The antibody Fv covered a charged patch on the superoxide dismutase-like protein YojM from Eubacteriales, made up of a loop, neighbouring strands and a helix. Every structure and outcome described here was predicted by a model, and none was checked by experiment.

Target sequence: MIYKAIQGLPQAHARIKGSKEYPDIRGNVYLYEVYNGTVLLGELMGIPEELEKKYGGFFGFHIHEGNACTGDSQDPFADTKGHYNPEKEEHPRHAGDLPPVLSNDGTAWMEIYTGRFYPMDVVGRTIVLHEMSDDFKTQPSGDSGMKIACGEIKAWEQECKNKNGNE

Starting Fv: VH: EVQLQESGTELVKPGASVKISCKASGYSFTNSRMHWVKQRPEQGLEWIGYINLKYDFIKYNEKFKVKATLTADQSSSTAYMQLNSLTSEDSAVYFCKRRILDDPNLEYWGQGTTLTVSS VL: DIELTQSPSSLSASLGGKVTITCKASQDIFENLGWYQHKPGKGPRLLIHYADDLHPGIPSRFRGSGSGRDYSFSISNLEGGDIATYYCLQRGRGYTFGGGTKLEIK

Heavy- and light-chain residues carry H: and L:, numbered sequentially along each chain; unprefixed residues are the target's. At the start, CDR-H2 lay against the helix around E50, CDR-L1 covered the strands near R26 and M45, and both chains met the K20–D24 loop. Each round was compared with the incumbent, the best design so far.

Round 1 combined H:N52Q, H:K54I, H:Y55E and L:R93T, and computed binding went down sharply. In CDR-H2, H:N52 had hydrogen-bonded to E50, H:K54 had paired with E21, and H:Y55 had bonded to Y22 while resting on the helix. L:R93 had paired with D105. The variant had no reliable pose, but removing positive charges and adding a carboxylate near E50 plausibly suited this acidic area poorly.

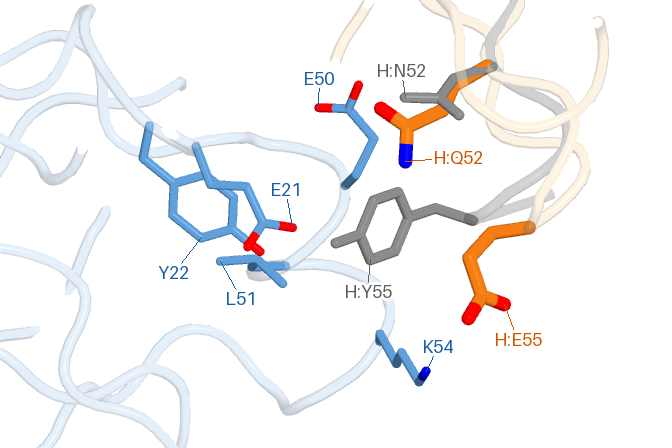
H:Y55E and H:N52Q overlaid on the incumbent's pose near Y22 and E50, with old side chains gray, new ones orange and target residues blue. These views use one predicted model apiece and draw its polar contacts as dashes; the description keeps to bonds found in a majority of the models.

Round 2 tried L:D28E, L:F30Y, L:E31I and L:Y50K, which together ranked far worse. L:D28 had only grazed M45, but L:F30 had lain across the strands, L:E31 had formed a salt bridge with R15, and L:Y50 had covered P23 and R26 while bonding to D24. No convincing complex emerged. Isoleucine cannot form that salt bridge and lysine might repel R26, though neither change was isolated.

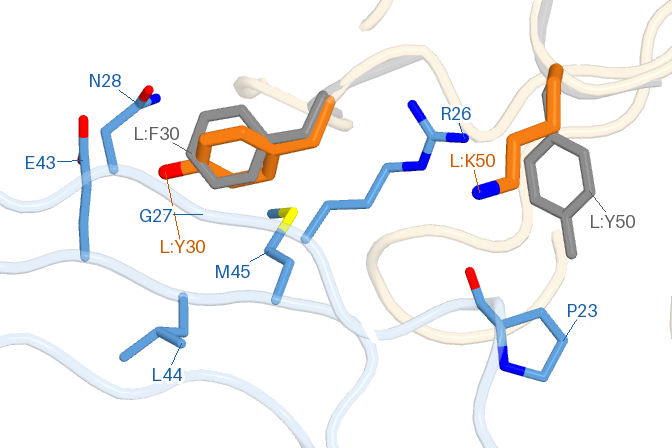
L:F30Y and L:Y50K on the incumbent's pose, with P23, R26, E43 and M45.

In round 3, L:G92Q alone had a strongly negative predicted effect. This CDR-L3 glycine had made a backbone-to-backbone hydrogen bond with G46, and with glutamine the Fv could not be placed confidently. Such a close approach probably left little room for a long side chain.

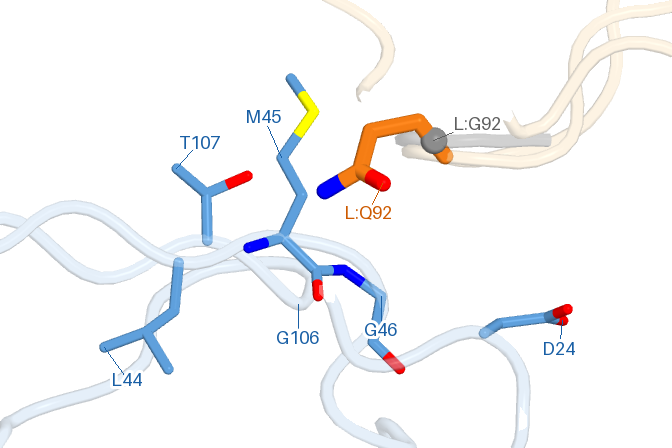
L:G92Q on the incumbent's pose, near M45, G46 and T107.

H:F57L, in round 4, was computed to be highly unfavorable. The CDR-H2 phenylalanine had rested on E49, E50 and K53, and leucine gave no dependable pose. A flat ring may cover the aliphatic stems of these charged residues better than a shorter, branched group.

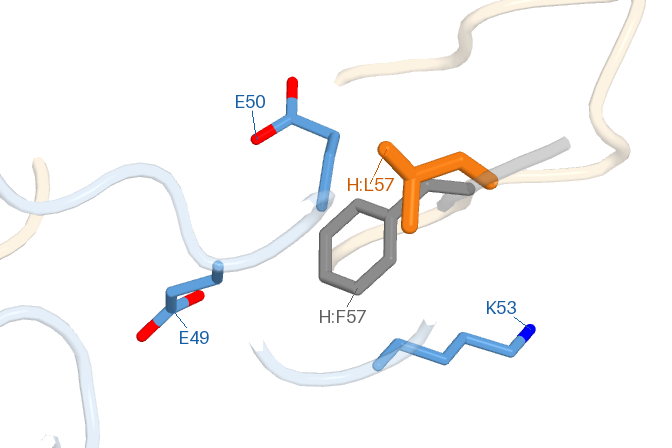
H:F57L on the incumbent's pose, facing E49, E50 and K53.

Round 5 introduced L:H55Y, and the variant was predicted to bind more tightly. Neither residue at this CDR-L2 position touched the target consistently, so direct contacts did not explain the gain. The variant became the incumbent.

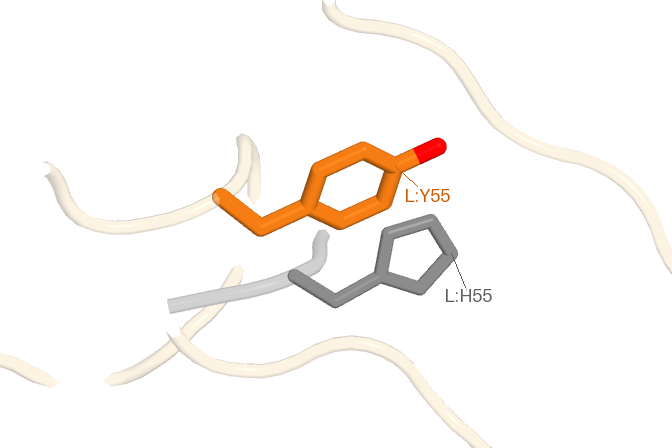
L:H55Y, with no target residue close enough to be drawn.

Round 6 brought H:R99Y, L:Y50V, L:R91T and L:G92A, and computed binding fell steeply. H:R99 and L:R91 had both formed salt bridges with D24, L:Y50 had covered P23 and R26, and L:G92 had bonded to G46. The variant's placement was uncertain. Altering so much around the loop at once may have been the problem.

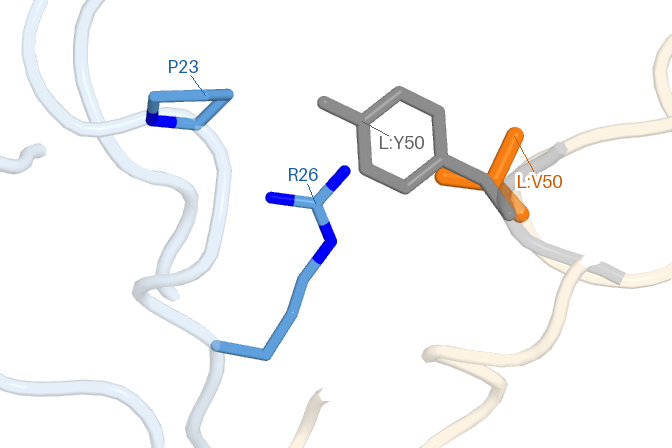
L:Y50V on the incumbent's pose, beside P23 and R26.

With H:R33K, H:M34F, L:D53E and L:R91T in round 7, computed binding went up. H:R33 in CDR-H1 had formed salt bridges with D24 and E50, whereas lysine only brushed E50. L:T91 likewise gave up the arginine's bridge to D24. H:F34, like the methionine, made no lasting contact, and L:E53 came just within reach of R26. Elsewhere, H:R99 lost its D24 bridge and L:Y50 its bond to the P23 backbone, while L:N32 settled against D24.

Thinning a crowded cluster of arginines might have helped, but the contacts offered no clear explanation and no single mutation could be credited. All four were carried forward with L:H55Y as the new incumbent.

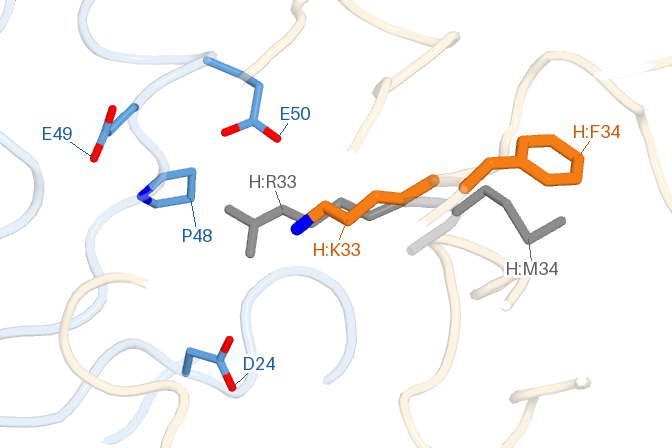
H:R33K and H:M34F, with D24, E49 and E50.

Round 8 applied H:Y50L, H:F57L, H:P104S and L:E31D, and the design ranked much worse. H:Y50 had hydrogen-bonded to E50, H:F57 had covered the helix, H:P104 had leaned on K20 and P23, and L:E31 had reached R15. No trustworthy pose remained. H:F57L had already been damaging alone, so little could be learned about the others.

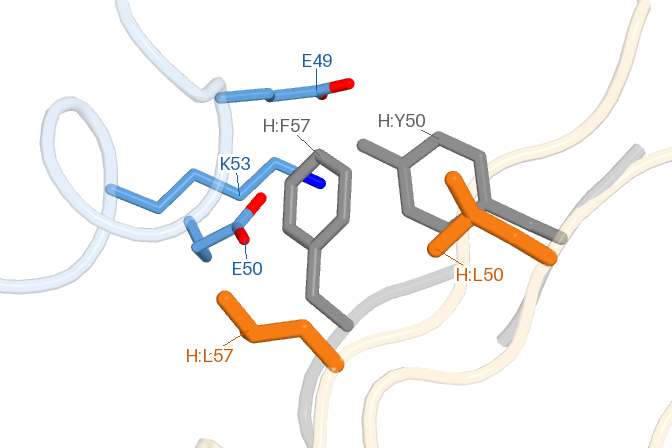
H:F57L and H:Y50L near E49, E50 and K53.

The round 9 set, H:F57Y, L:E31G, L:N32L and L:G92A, was predicted to bind more weakly. H:Y57 kept the ring's helix contacts and added a hydrogen bond to E49, while L:R93 engaged D105 and T107. However, L:G31 lost the R15 salt bridge, L:L32 touched D24 and R26 without bonding to the D24 backbone, and L:A92 exchanged the G46 bond for contact with M45. These polar losses probably outweighed the gains.

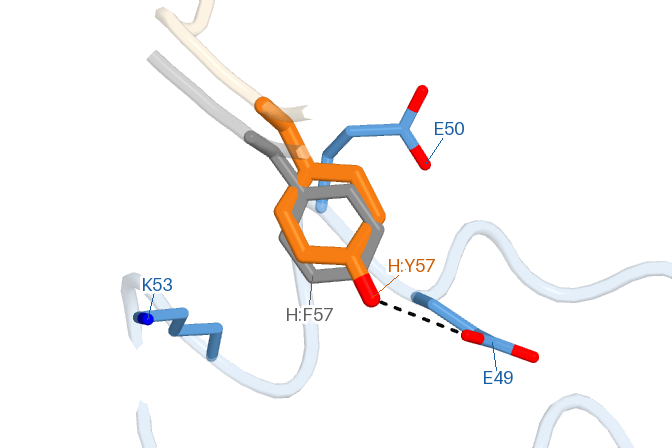
H:F57Y beside E49, E50 and K53.

L:Y50Q in round 10 left computed binding about the same. The CDR-L2 tyrosine had lain against P23, D24 and R26 and bonded to D24. Glutamine gave up P23 but hydrogen-bonded to both D24 and R26, and H:R99 picked up the E21 backbone. Polar bonds apparently made up for the ring, and the incumbent stayed.

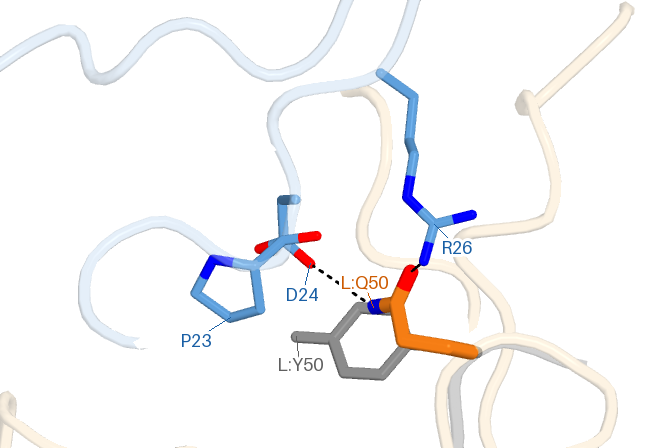
L:Y50Q with P23, D24 and R26.

Round 11 tested H:Y55W, whose predicted effect was neutral. Tryptophan preserved the Y22 hydrogen bond and the contacts with E50, L51 and K54, and also reached the target's Y55. The larger ring fitted without evident benefit and was not kept.

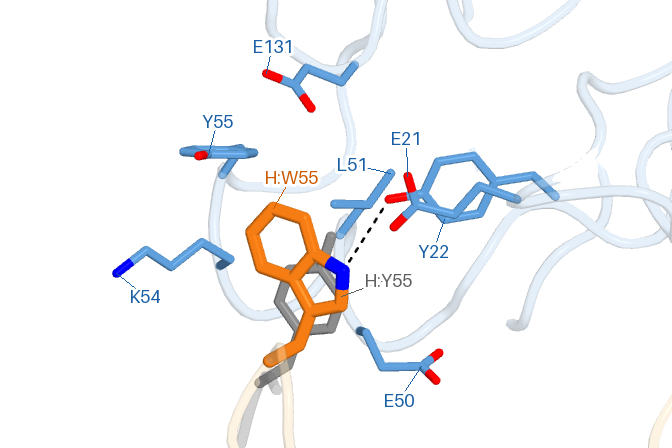
H:Y55W among Y22, E50, L51, K54 and Y55.

In round 12, H:F57M was computed to be unfavorable. Methionine still lay on E49 and E50 but no longer on K53, and a new bond from L:R93 to T107 did not compensate. The loss was smaller than with leucine, but again suggested that this spot preferred a broad ring.

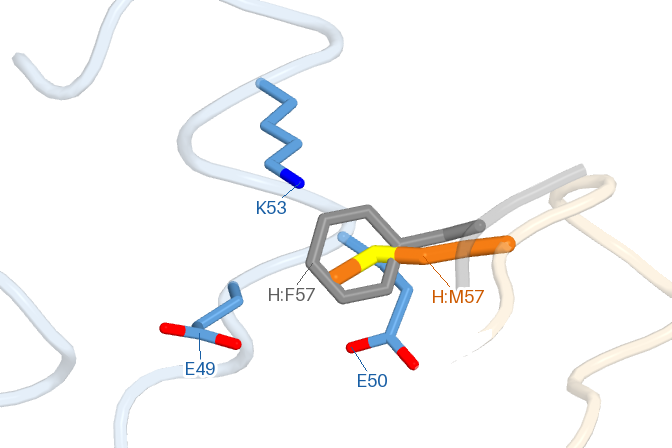
H:F57M opposite E49, E50 and K53.

Round 13 combined H:F57L, H:R99G, H:D102L and L:I29D, with a strongly negative predicted effect. H:R99 and H:D102 had only skimmed the target loop, and L:I29 had skimmed M45. The model settled on no firm pose, and losing the H:F57 ring could have been enough to account for that.

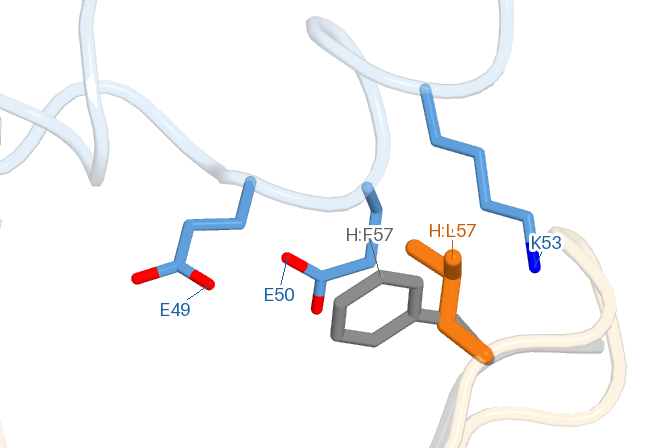
H:F57L on the incumbent's pose, near E49, E50 and K53.

For H:S32D, H:Y55I, H:I100V and L:N32L in round 14, computed binding dropped a long way. Positions H:32 and H:100 had no persistent contacts before or after. H:I55 retained E50 but lost Y22, L51 and K54. L:L32 touched D24, R26 and M45 yet again lacked the backbone bond. Both substitutions removed a hydrogen-bonding group, a likely part of the cost.

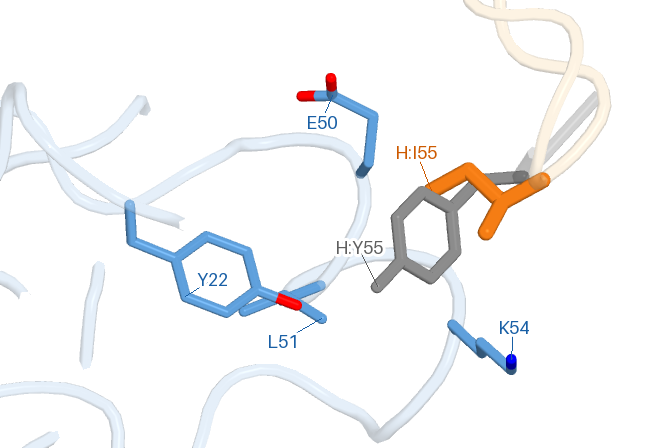
H:Y55I with Y22, E50, L51 and K54.

Round 15 made H:Y55D, H:D103Y, L:Y55E and L:G92P, and the variant ranked far worse. H:D103 had scarcely reached K20, and L:Y55 had no regular contact, although its introduction had helped. With no credible pose, the causes could only be inferred: aspartate put negative charge near E50, and proline restricted the backbone that had met G46.

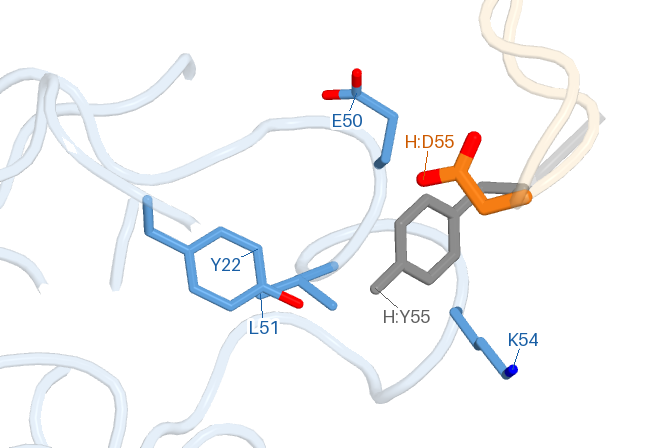
H:Y55D on the incumbent's pose, near Y22, E50, L51 and K54.

H:Y55R, in round 16, ranked about level with the incumbent. Arginine kept the Y22 bond and E50 contact, trading L51 and K54 for salt bridges with E21 and E131. H:K54 and H:R99 also gained contact with E21, and L:R93 with D105, while L:Y50 lost its D24 bond. These changes seemed to cancel, and the mutation was not retained.

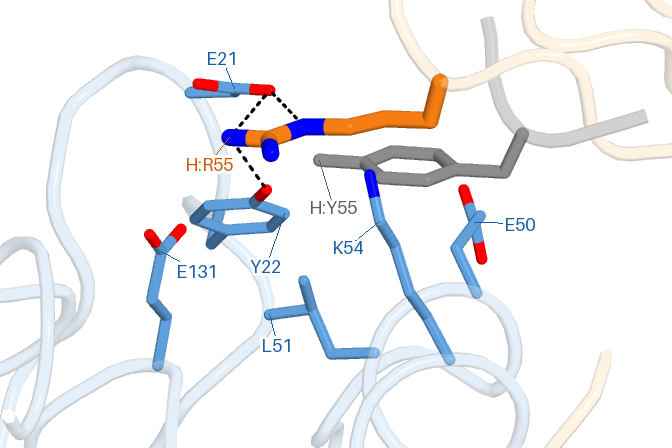
H:Y55R with E21, Y22, E50 and E131.

The best design was the one from round 7, carrying H:R33K, H:M34F, L:D53E, L:H55Y and L:R91T. It ranked far better than the start and had a confidently predicted interface.

Final Fv: VH: EVQLQESGTELVKPGASVKISCKASGYSFTNSKFHWVKQRPEQGLEWIGYINLKYDFIKYNEKFKVKATLTADQSSSTAYMQLNSLTSEDSAVYFCKRRILDDPNLEYWGQGTTLTVSS VL: DIELTQSPSSLSASLGGKVTITCKASQDIFENLGWYQHKPGKGPRLLIHYADELYPGIPSRFRGSGSGRDYSFSISNLEGGDIATYYCLQTGRGYTFGGGTKLEIK

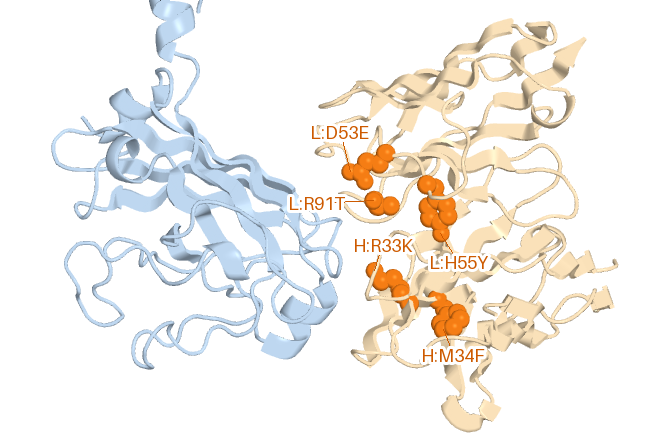
The final complex, with the target pale blue, the binder pale orange and side chains that differ from the start as orange spheres.

On the target's helix, the predictions favored an aromatic ring at H:57 and a long hydrogen-bonding side chain at H:55, where tyrosine, tryptophan and arginine all reached Y22. H:Y50 and H:N52 bonded to E50, and H:K59 paired with E49. Across the loop and strands, the best design kept H:P104 on K20 and P23, L:F30 on the strands, L:E31 at R15 and L:N32 at the D24 backbone, though none of these was tested alone. Tyrosine or glutamine suited L:50, glycine was preferred at L:92, and tyrosine helped at L:55 without steady contact. Salt bridges to D24 were dispensable in the round 7 combination.

The clearest things to avoid were leucine or methionine at H:57 and glutamine at L:92. Acidic residues or isoleucine at H:55, and leucine at L:32, were also suspect, but appeared only alongside other mutations.